An aspartate on one of the target's helices lies among several side chains of the starting binder, with a leucine, a valine and an isoleucine against it and an arginine pairing with its charge. The target is a YHS domain-containing protein from Flavobacteriaceae, possibly a single domain of it, and the binder is an 81-residue miniprotein. None of these binders has been made or assayed, so all structures and effects on binding are predictions.

Target sequence: MISYNLQAQSINIKKVAIEGYDVVAYHKGQAIEGTNRLSVKIRDVFYHFSSIENKALFKKNPKKYLPKYGGFCAIGIAIYDGKYNIDPEDFLIDNGELYLFCPDQIDNWIADQENLKRKAEIEWLKMEEKETKK

Starting binder: SLAAHLLAQVPVHNPPMRRFPEELLARVERMSDEERRELAKKIVANRLRRATPEERAELLELVREHGEDPEEFVEYARRQQ

The predicted pose of the binder on its target:
């Protein structure tokens, strides 16, 4: 209960994707933070943008820019059976798709990319299927 | 090799990850020289994206120390943007 009121308010704050990083900027090769003054809400999640242009691009076609695997660590999905939080600075664009990674793991992904992508696709489908049956 | 050196620098944070890096390095040892060079170029290109000037200098010196041409790696990284 100590500091409970402060923690309770922070827990109830809106959910911001990718720690506020601009999802469109990744597709331009940049890991940069957006601003809450330029945002789009999809369901319960807010996406921040670093420019009016990027916000507009996202609104026009959100599916083009959204990260693979719900924005969780791709190598975590592939081989660690879990949804791990990412380092927003660690990303790859591959065939127009955005991949995000938990801290310090991106080089291992690069080194085994085709095998890990195949595993991640299989494991992600299993996770989505399990959640659909709830 | 440069690729093996780069991958050996990746920290191990979880128990299952320790076995995976060992298996990955063993597979890299079985790669051809050209496959290892291409892998090293991909790793270096990604690290250069975030590198400070000091980190960039250290990384390119490592490339040179392994007998590779740093300018070739910089050009590869530029084309990936």
């Amino acid at each position: 209960m100590i500091s409970y009121n402060l923690q309770a308010q922070s827990i109830n704050i809106k959910k911001v994707a990718i720690e506020g990083y601009d999802v469109v900027a990744y597709h331009k090769g940049q890991a940069i933070e957006g601003t809450n003054r330029l945002s789009v809400k999809i369901r319960d999640v807010f996406y921040h943008f670093s420019s009016i242009e990027n916000k507009a691009l996202f609104k026009k076609n959100p599916k083009k820019y959204l990260p693979k695997y719900g924005g969780f660590c791709a190598i975590g999905i592939a081989i660690y059976d879990g949804k791990y939080n990412i380092d927003p600075e660690d990303f790859l664009i591959d065939n127009g798709e955005l991949y995000l990674f938990c801290p310090d793991q991106i080089d291992n992904w690069i080194a085994d990319q085709e095998n890990l992508k195949r595993k991640a696709e299989i494991e992600w489908l299993k996770m989505e299927e399990k959640e659909t049956k709830k | 090799s440069l690729a093996a050196h780069l991958l050996a620098q990746v920290p191990v944070h979880n128990p299952p990850m320790r076995r995976f890096p060992e298996e990955l390095l063993a597979r890299v040892e079985r790669m051809s020289d050209e496959e290892r060079r291409e892998l090293a170029k991909k790793i270096v290109a990604n690290r250069l994206r975030r590198a400070t000037p000091e980190e960039r200098a250290e990384l390119l010196e490592l490339v040179r120390e392994h007998g590779e041409d740093p300018e070739e790696f910089v050009e590869y990284a530029r084309r990936q943007q």

That aspartate is target D107, and its helix continues through N108, I110, A111, D112 and L116. Target I79 and Y80 lie on one flank, and D87, E89, D90 and F91 on the other. The binder meets this acidic, partly hydrophobic surface with three helices and a loop. Each trial mutates the working design, the best so far, and is compared with it.

Trial 1, L7A/L39W, ranks far lower. Binder L7 in helix 1 rests on target D107 and A111, and L39 in helix 3 on target I110 and A111. The mutant has no reliable placement. Alanine may leave a gap or tryptophan may crowd the surface, but the two effects cannot be separated.

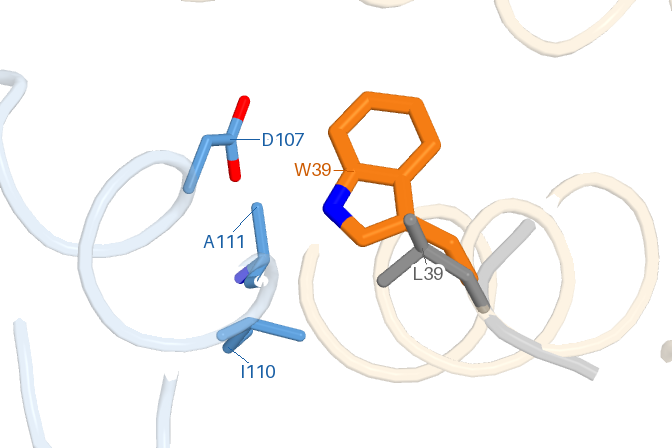
L39W near target D107, I110 and A111, with the old side chain gray, the new one orange and target residues blue. Only one of the repeated predictions is pictured each time, with dashes for its possible hydrogen bonds; only those that persist from model to model count as bonds in the text.

Trial 2 makes L7I/R47V and is predicted to bind much worse, with no dependable bound structure. Valine cannot replace the salt bridge from R47 in helix 3 to target D107, and isoleucine branches closer to the backbone than leucine does. Either could be responsible.

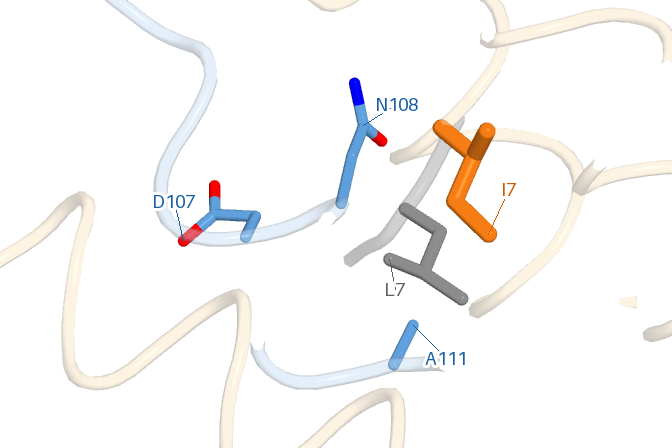
L7I with target D107, N108 and A111.

In trial 3, M17S leaves the ranking essentially unchanged. The methionine in helix 2 lies against target Y80 and Q105, whereas serine only grazes Y80 and the binder shifts position. The methionine's packing seems dispensable, though the shift complicates that reading. M17 stays.

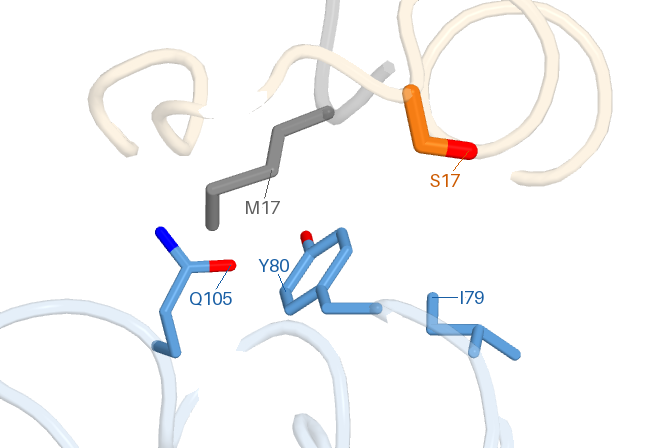
M17S beside target I79, Y80 and Q105.

V10P, in trial 4, is expected to hurt. The loop valine touches target D107. Proline meets target D104 instead, and binder P11 loses its own contact there. Two consecutive prolines may restrict the loop unfavorably.

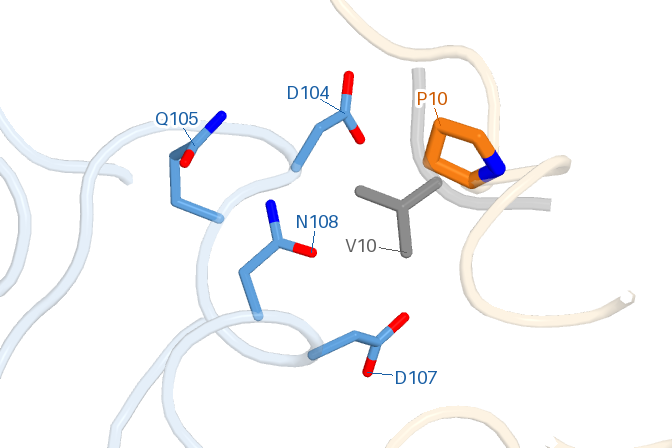
V10P with target D104, Q105, D107 and N108.

Trial 5, R27K, is expected to enhance affinity. Both side chains form a salt bridge from helix 2 to target D112, and binder M17 loses its contact with target Q105, so the contacts do not explain the gain. K27 enters the working design.

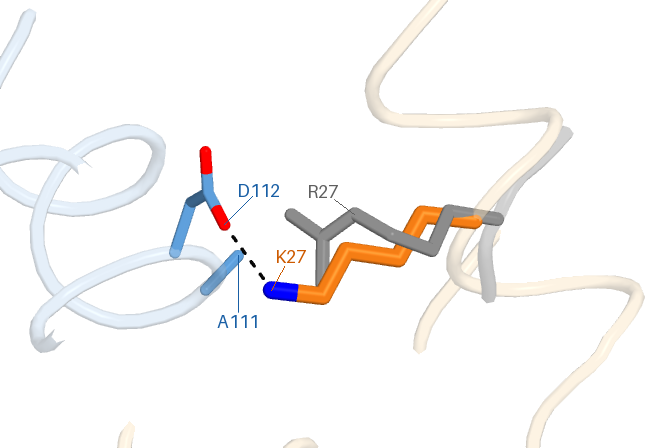
R27K next to target A111 and D112.

With P11A/L39Q, trial 6 is far inferior by the score. In the working design, loop residue P11 lies against target D104 and makes a backbone hydrogen bond to target Q105. The mutant cannot be placed with confidence. Alanine may loosen the loop, and a polar glutamine is a plausible mismatch for target I110 and A111, though neither mutation is isolated.

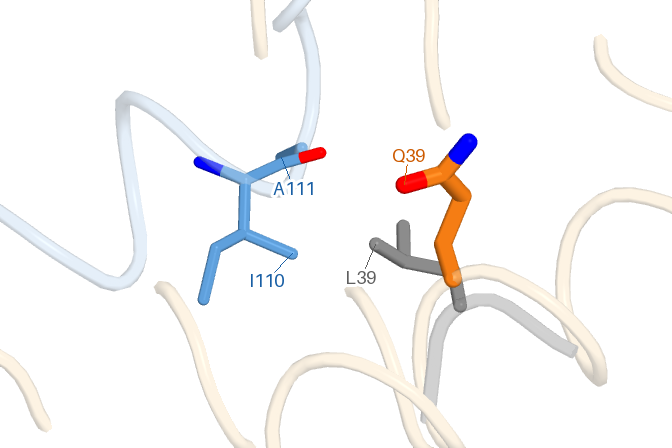
L39Q facing target I110 and A111.

Trial 7 combines P11R/I43V and ranks lower. R11 forms a salt bridge with target D104 and keeps the backbone bond to Q105, while V43 in helix 3 still touches target D107. Binder P16 and M17 also gain contacts with target Y80. These additions may fail to offset the loss of proline's rigidity or isoleucine's bulk.

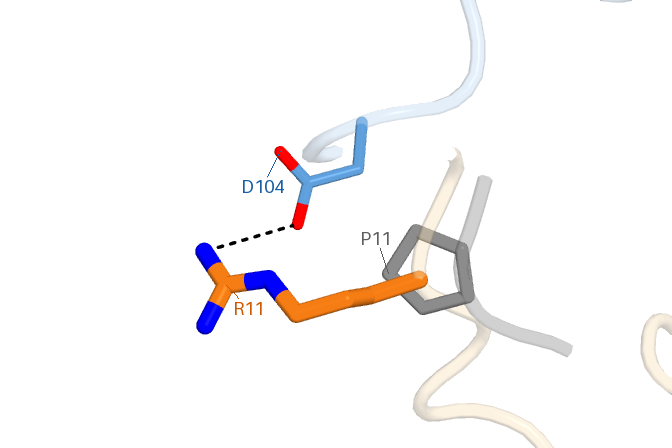
P11R with target D104.

Trial 8, N14P, is predicted to bind worse. Neither residue makes a lasting target contact from this loop position, and binder H13 even gains a hydrogen bond to target Q105. The cost may lie in the loop's shape, since proline restricts the backbone and lacks an amide hydrogen.

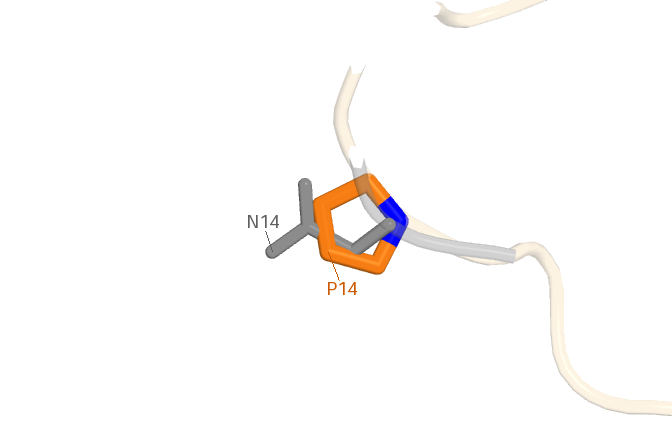
N14P, with no target residue close enough to be drawn.

In trial 9, P16V/P21K is expected to help. Neither proline in helix 2 has a persistent target contact. V16 now brushes target I79 and Y80, and K21 brushes target N108, while binder P11 gives up its backbone bond to Q105. With such light contacts, the benefit may come from freeing the helix of prolines. Both mutations are carried forward.

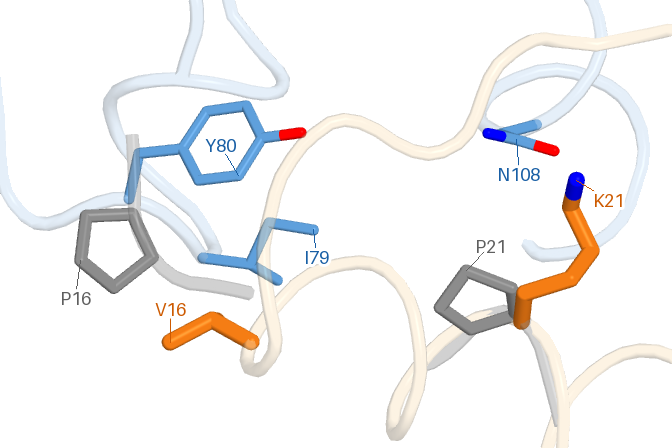
P16V/P21K near target I79, Y80 and N108, with the old binder laid onto the new pose.

I43L, in trial 10, ranks about level. Leucine keeps the contact with target D107 and also reaches I110, without apparent benefit. The position seems to accept either of these similarly sized aliphatic residues, and I43 remains.

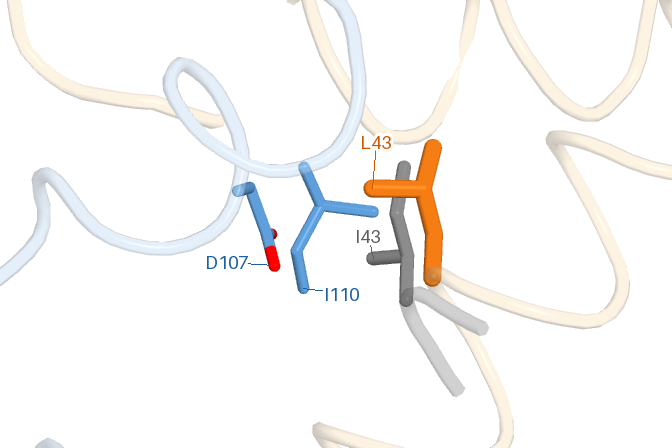
I43L against target D107 and I110.

Trial 11, L24M/I43R, is expected to reduce affinity sharply. L24 in helix 2 sits against target N108, A111 and D112, and the mutant yields no trustworthy complex. Although arginine could in principle pair with target D107, it may be too long and polar for the space I43 fills. The more flexible methionine could also contribute.

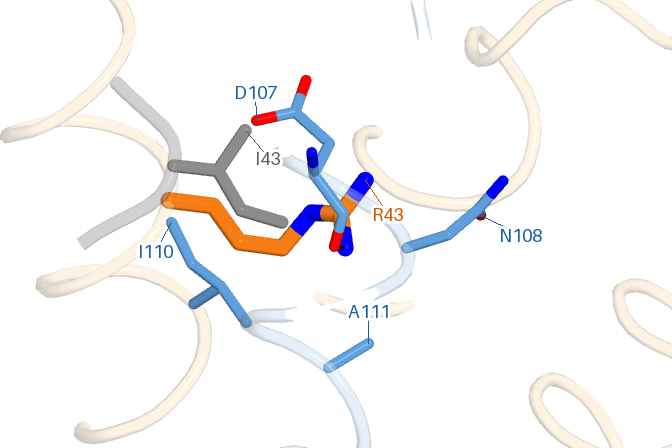
I43R with target D107, N108, I110 and A111.

Trial 12 introduces V10H/R47H, with no clear change in predicted binding. Both histidines hydrogen-bond to target D107, in place of the valine's packing and the arginine's salt bridge. H10 also touches target D104 as binder P11 leaves it, and K21 gains a hydrogen bond to target N108. D107 thus appears to accept hydrogen-bonding partners in this combination, which is not kept.

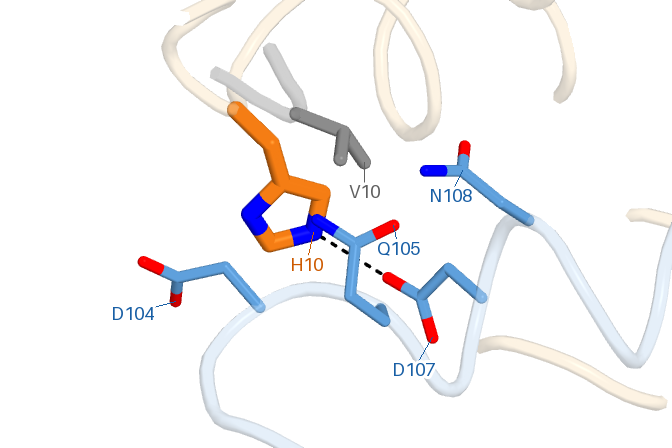
V10H among target D104, Q105, D107 and N108.

For K27S, in trial 13, the score is much the same. Serine loses the salt bridge to target D112 and makes no regular contact in its place. That charge pair therefore seems to add little, and the gain in trial 5 may owe more to removing arginine than to adding lysine. K27 is retained.

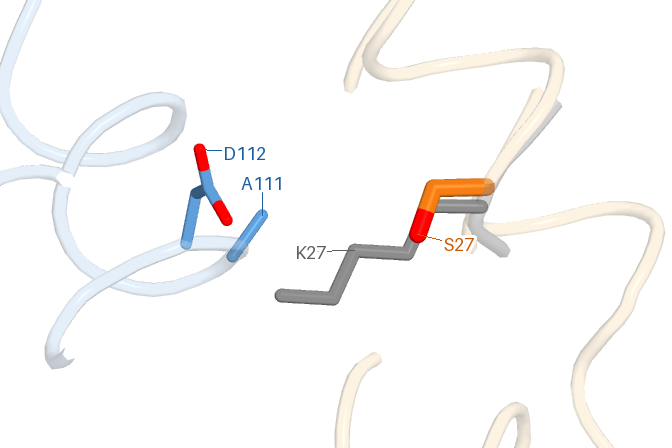
K27S near target A111 and D112.

Trial 14, V10N/R49Y, is expected neither to help nor to hurt. N10 hydrogen-bonds to target D107. In helix 3, Y49 preserves the arginine's packing on target F91, but bonds to the backbone of target G29 instead of E89. Binder N14 and K21 gain hydrogen bonds to target Y80 and N108, while R50 loses its salt bridge to target D87. The exchanges may roughly cancel, and the working design stands.

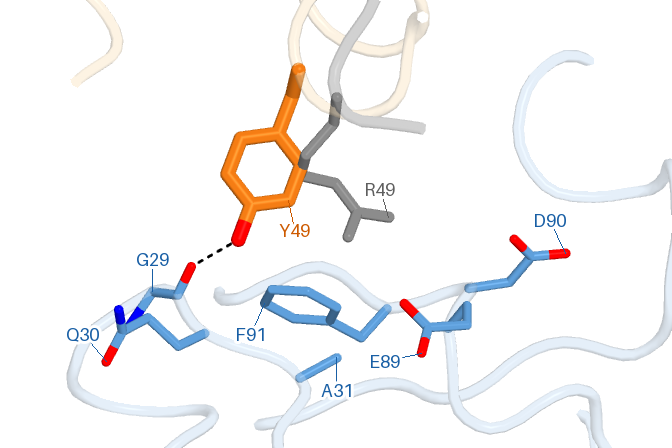
R49Y with target G29, Q30, A31, E89, D90 and F91.

N14P/K27R, in trial 15, ranks much lower. P14 presses on target Y80, which asparagine only skims, R27 keeps the bridge to target D112, and K21 gains a hydrogen bond to target N108. These contacts do not account for the drop, but it agrees with trials 5 and 8, where R27 and P14 were each the less favored choice.

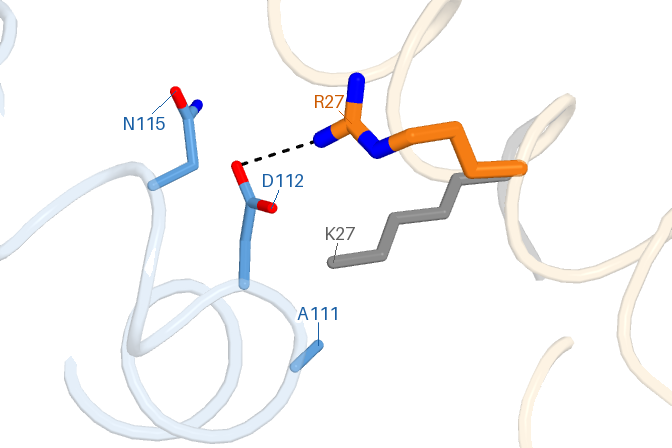
K27R beside target A111, D112 and N115.

In trial 16, K21W/R47W is predicted to bind far worse. W21, like the lysine, makes only glancing contact with target N108. W47 lies against target D107 and hydrogen-bonds to it, but the salt bridge is gone, as is binder V10's contact there. Since histidine at 47 was tolerated alongside V10H, bulk may matter more than lost charge, although W21 could share the blame.

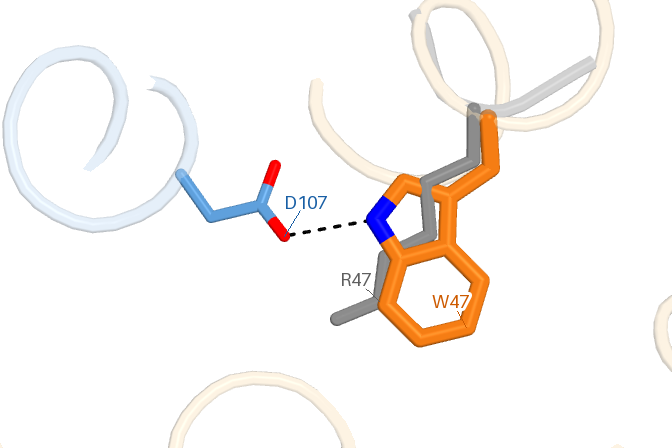
R47W with target D107.

Trial 17 makes F20H/K21Q and is superior by the score. F20 in helix 2 lies against target I79, N108, D112 and L116. Histidine keeps the I79 and L116 contacts and hydrogen-bonds to D112. Q21 has no sustained target contact, and binder V10 comes away from target D107. A polar ring plausibly suits this boundary between hydrophobic and acidic residues, but its share of the gain is not isolated. Both mutations join the working design.

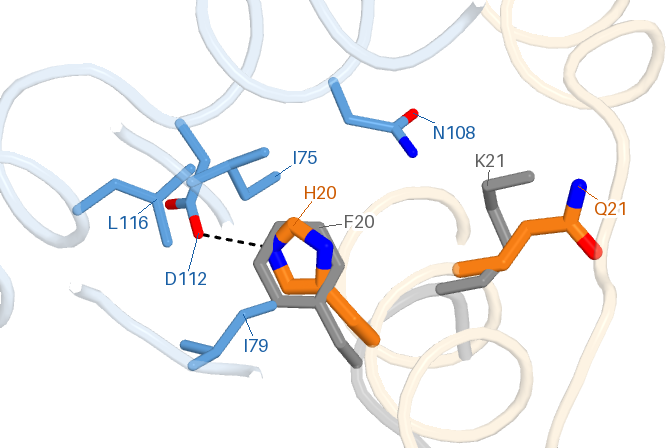
F20H/K21Q with target I75, I79, N108, D112 and L116.

Trial 18, L24R/R49F, is expected to reduce affinity. R24 hydrogen-bonds to target N108 but abandons the leucine's contacts with A111 and D112. Nearby, binder H20 loses D112 and L116 and takes up target Y80, which V16 leaves. F49 still meets target F91 but cannot bond to the E89 backbone, a role binder R50 assumes. The rearrangement around helix 2 is a possible cause, though F49 is not cleared.

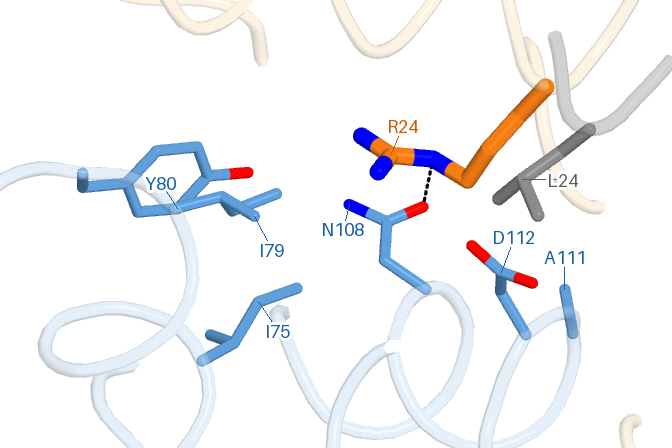
L24R amid target I75, I79, Y80, N108, A111 and D112.

The best design is the one from trial 17, carrying P16→V/F20→H/P21→Q/R27→K relative to the start. It ranks far higher than the starting binder, and its interface is predicted with confidence.

Final binder: SLAAHLLAQVPVHNPVMRRHQEELLAKVERMSDEERRELAKKIVANRLRRATPEERAELLELVREHGEDPEEFVEYARRQQ

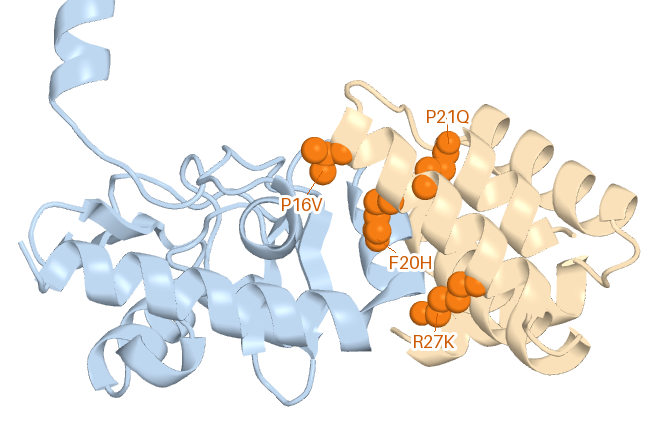
The final complex, with the target pale blue, the binder pale orange and side chains that differ from the start as orange spheres.

For this target, the predictions favor medium-sized aliphatic side chains along the helix from D107 to D112: leucine at binder positions 7, 24 and 39, and isoleucine or leucine at 43. The evidence for the three leucines comes only from paired mutations. Binder position 20 appears to suit a ring that can rest on target I79 and L116 while hydrogen-bonding to D112.

Target D107 is well served in these models by binder R47, or by histidines at 10 and 47 together. On the flank, binder R49 supplies packing on target F91 and a backbone hydrogen bond, while R50 pairs with target D87 and D90. Binder positions 17 and 27 each tolerate serine, and 27 favors lysine over arginine.

The predictions argue against new prolines at binder positions 10 and 14, and favor replacing the pair at 16 and 21. They also suggest caution with tryptophan at 21, 39 or 47, and with polar or charged replacements for the aliphatic residues at 24, 39 and 43. Even on this acidic surface, an added salt bridge does not by itself ensure better predicted binding.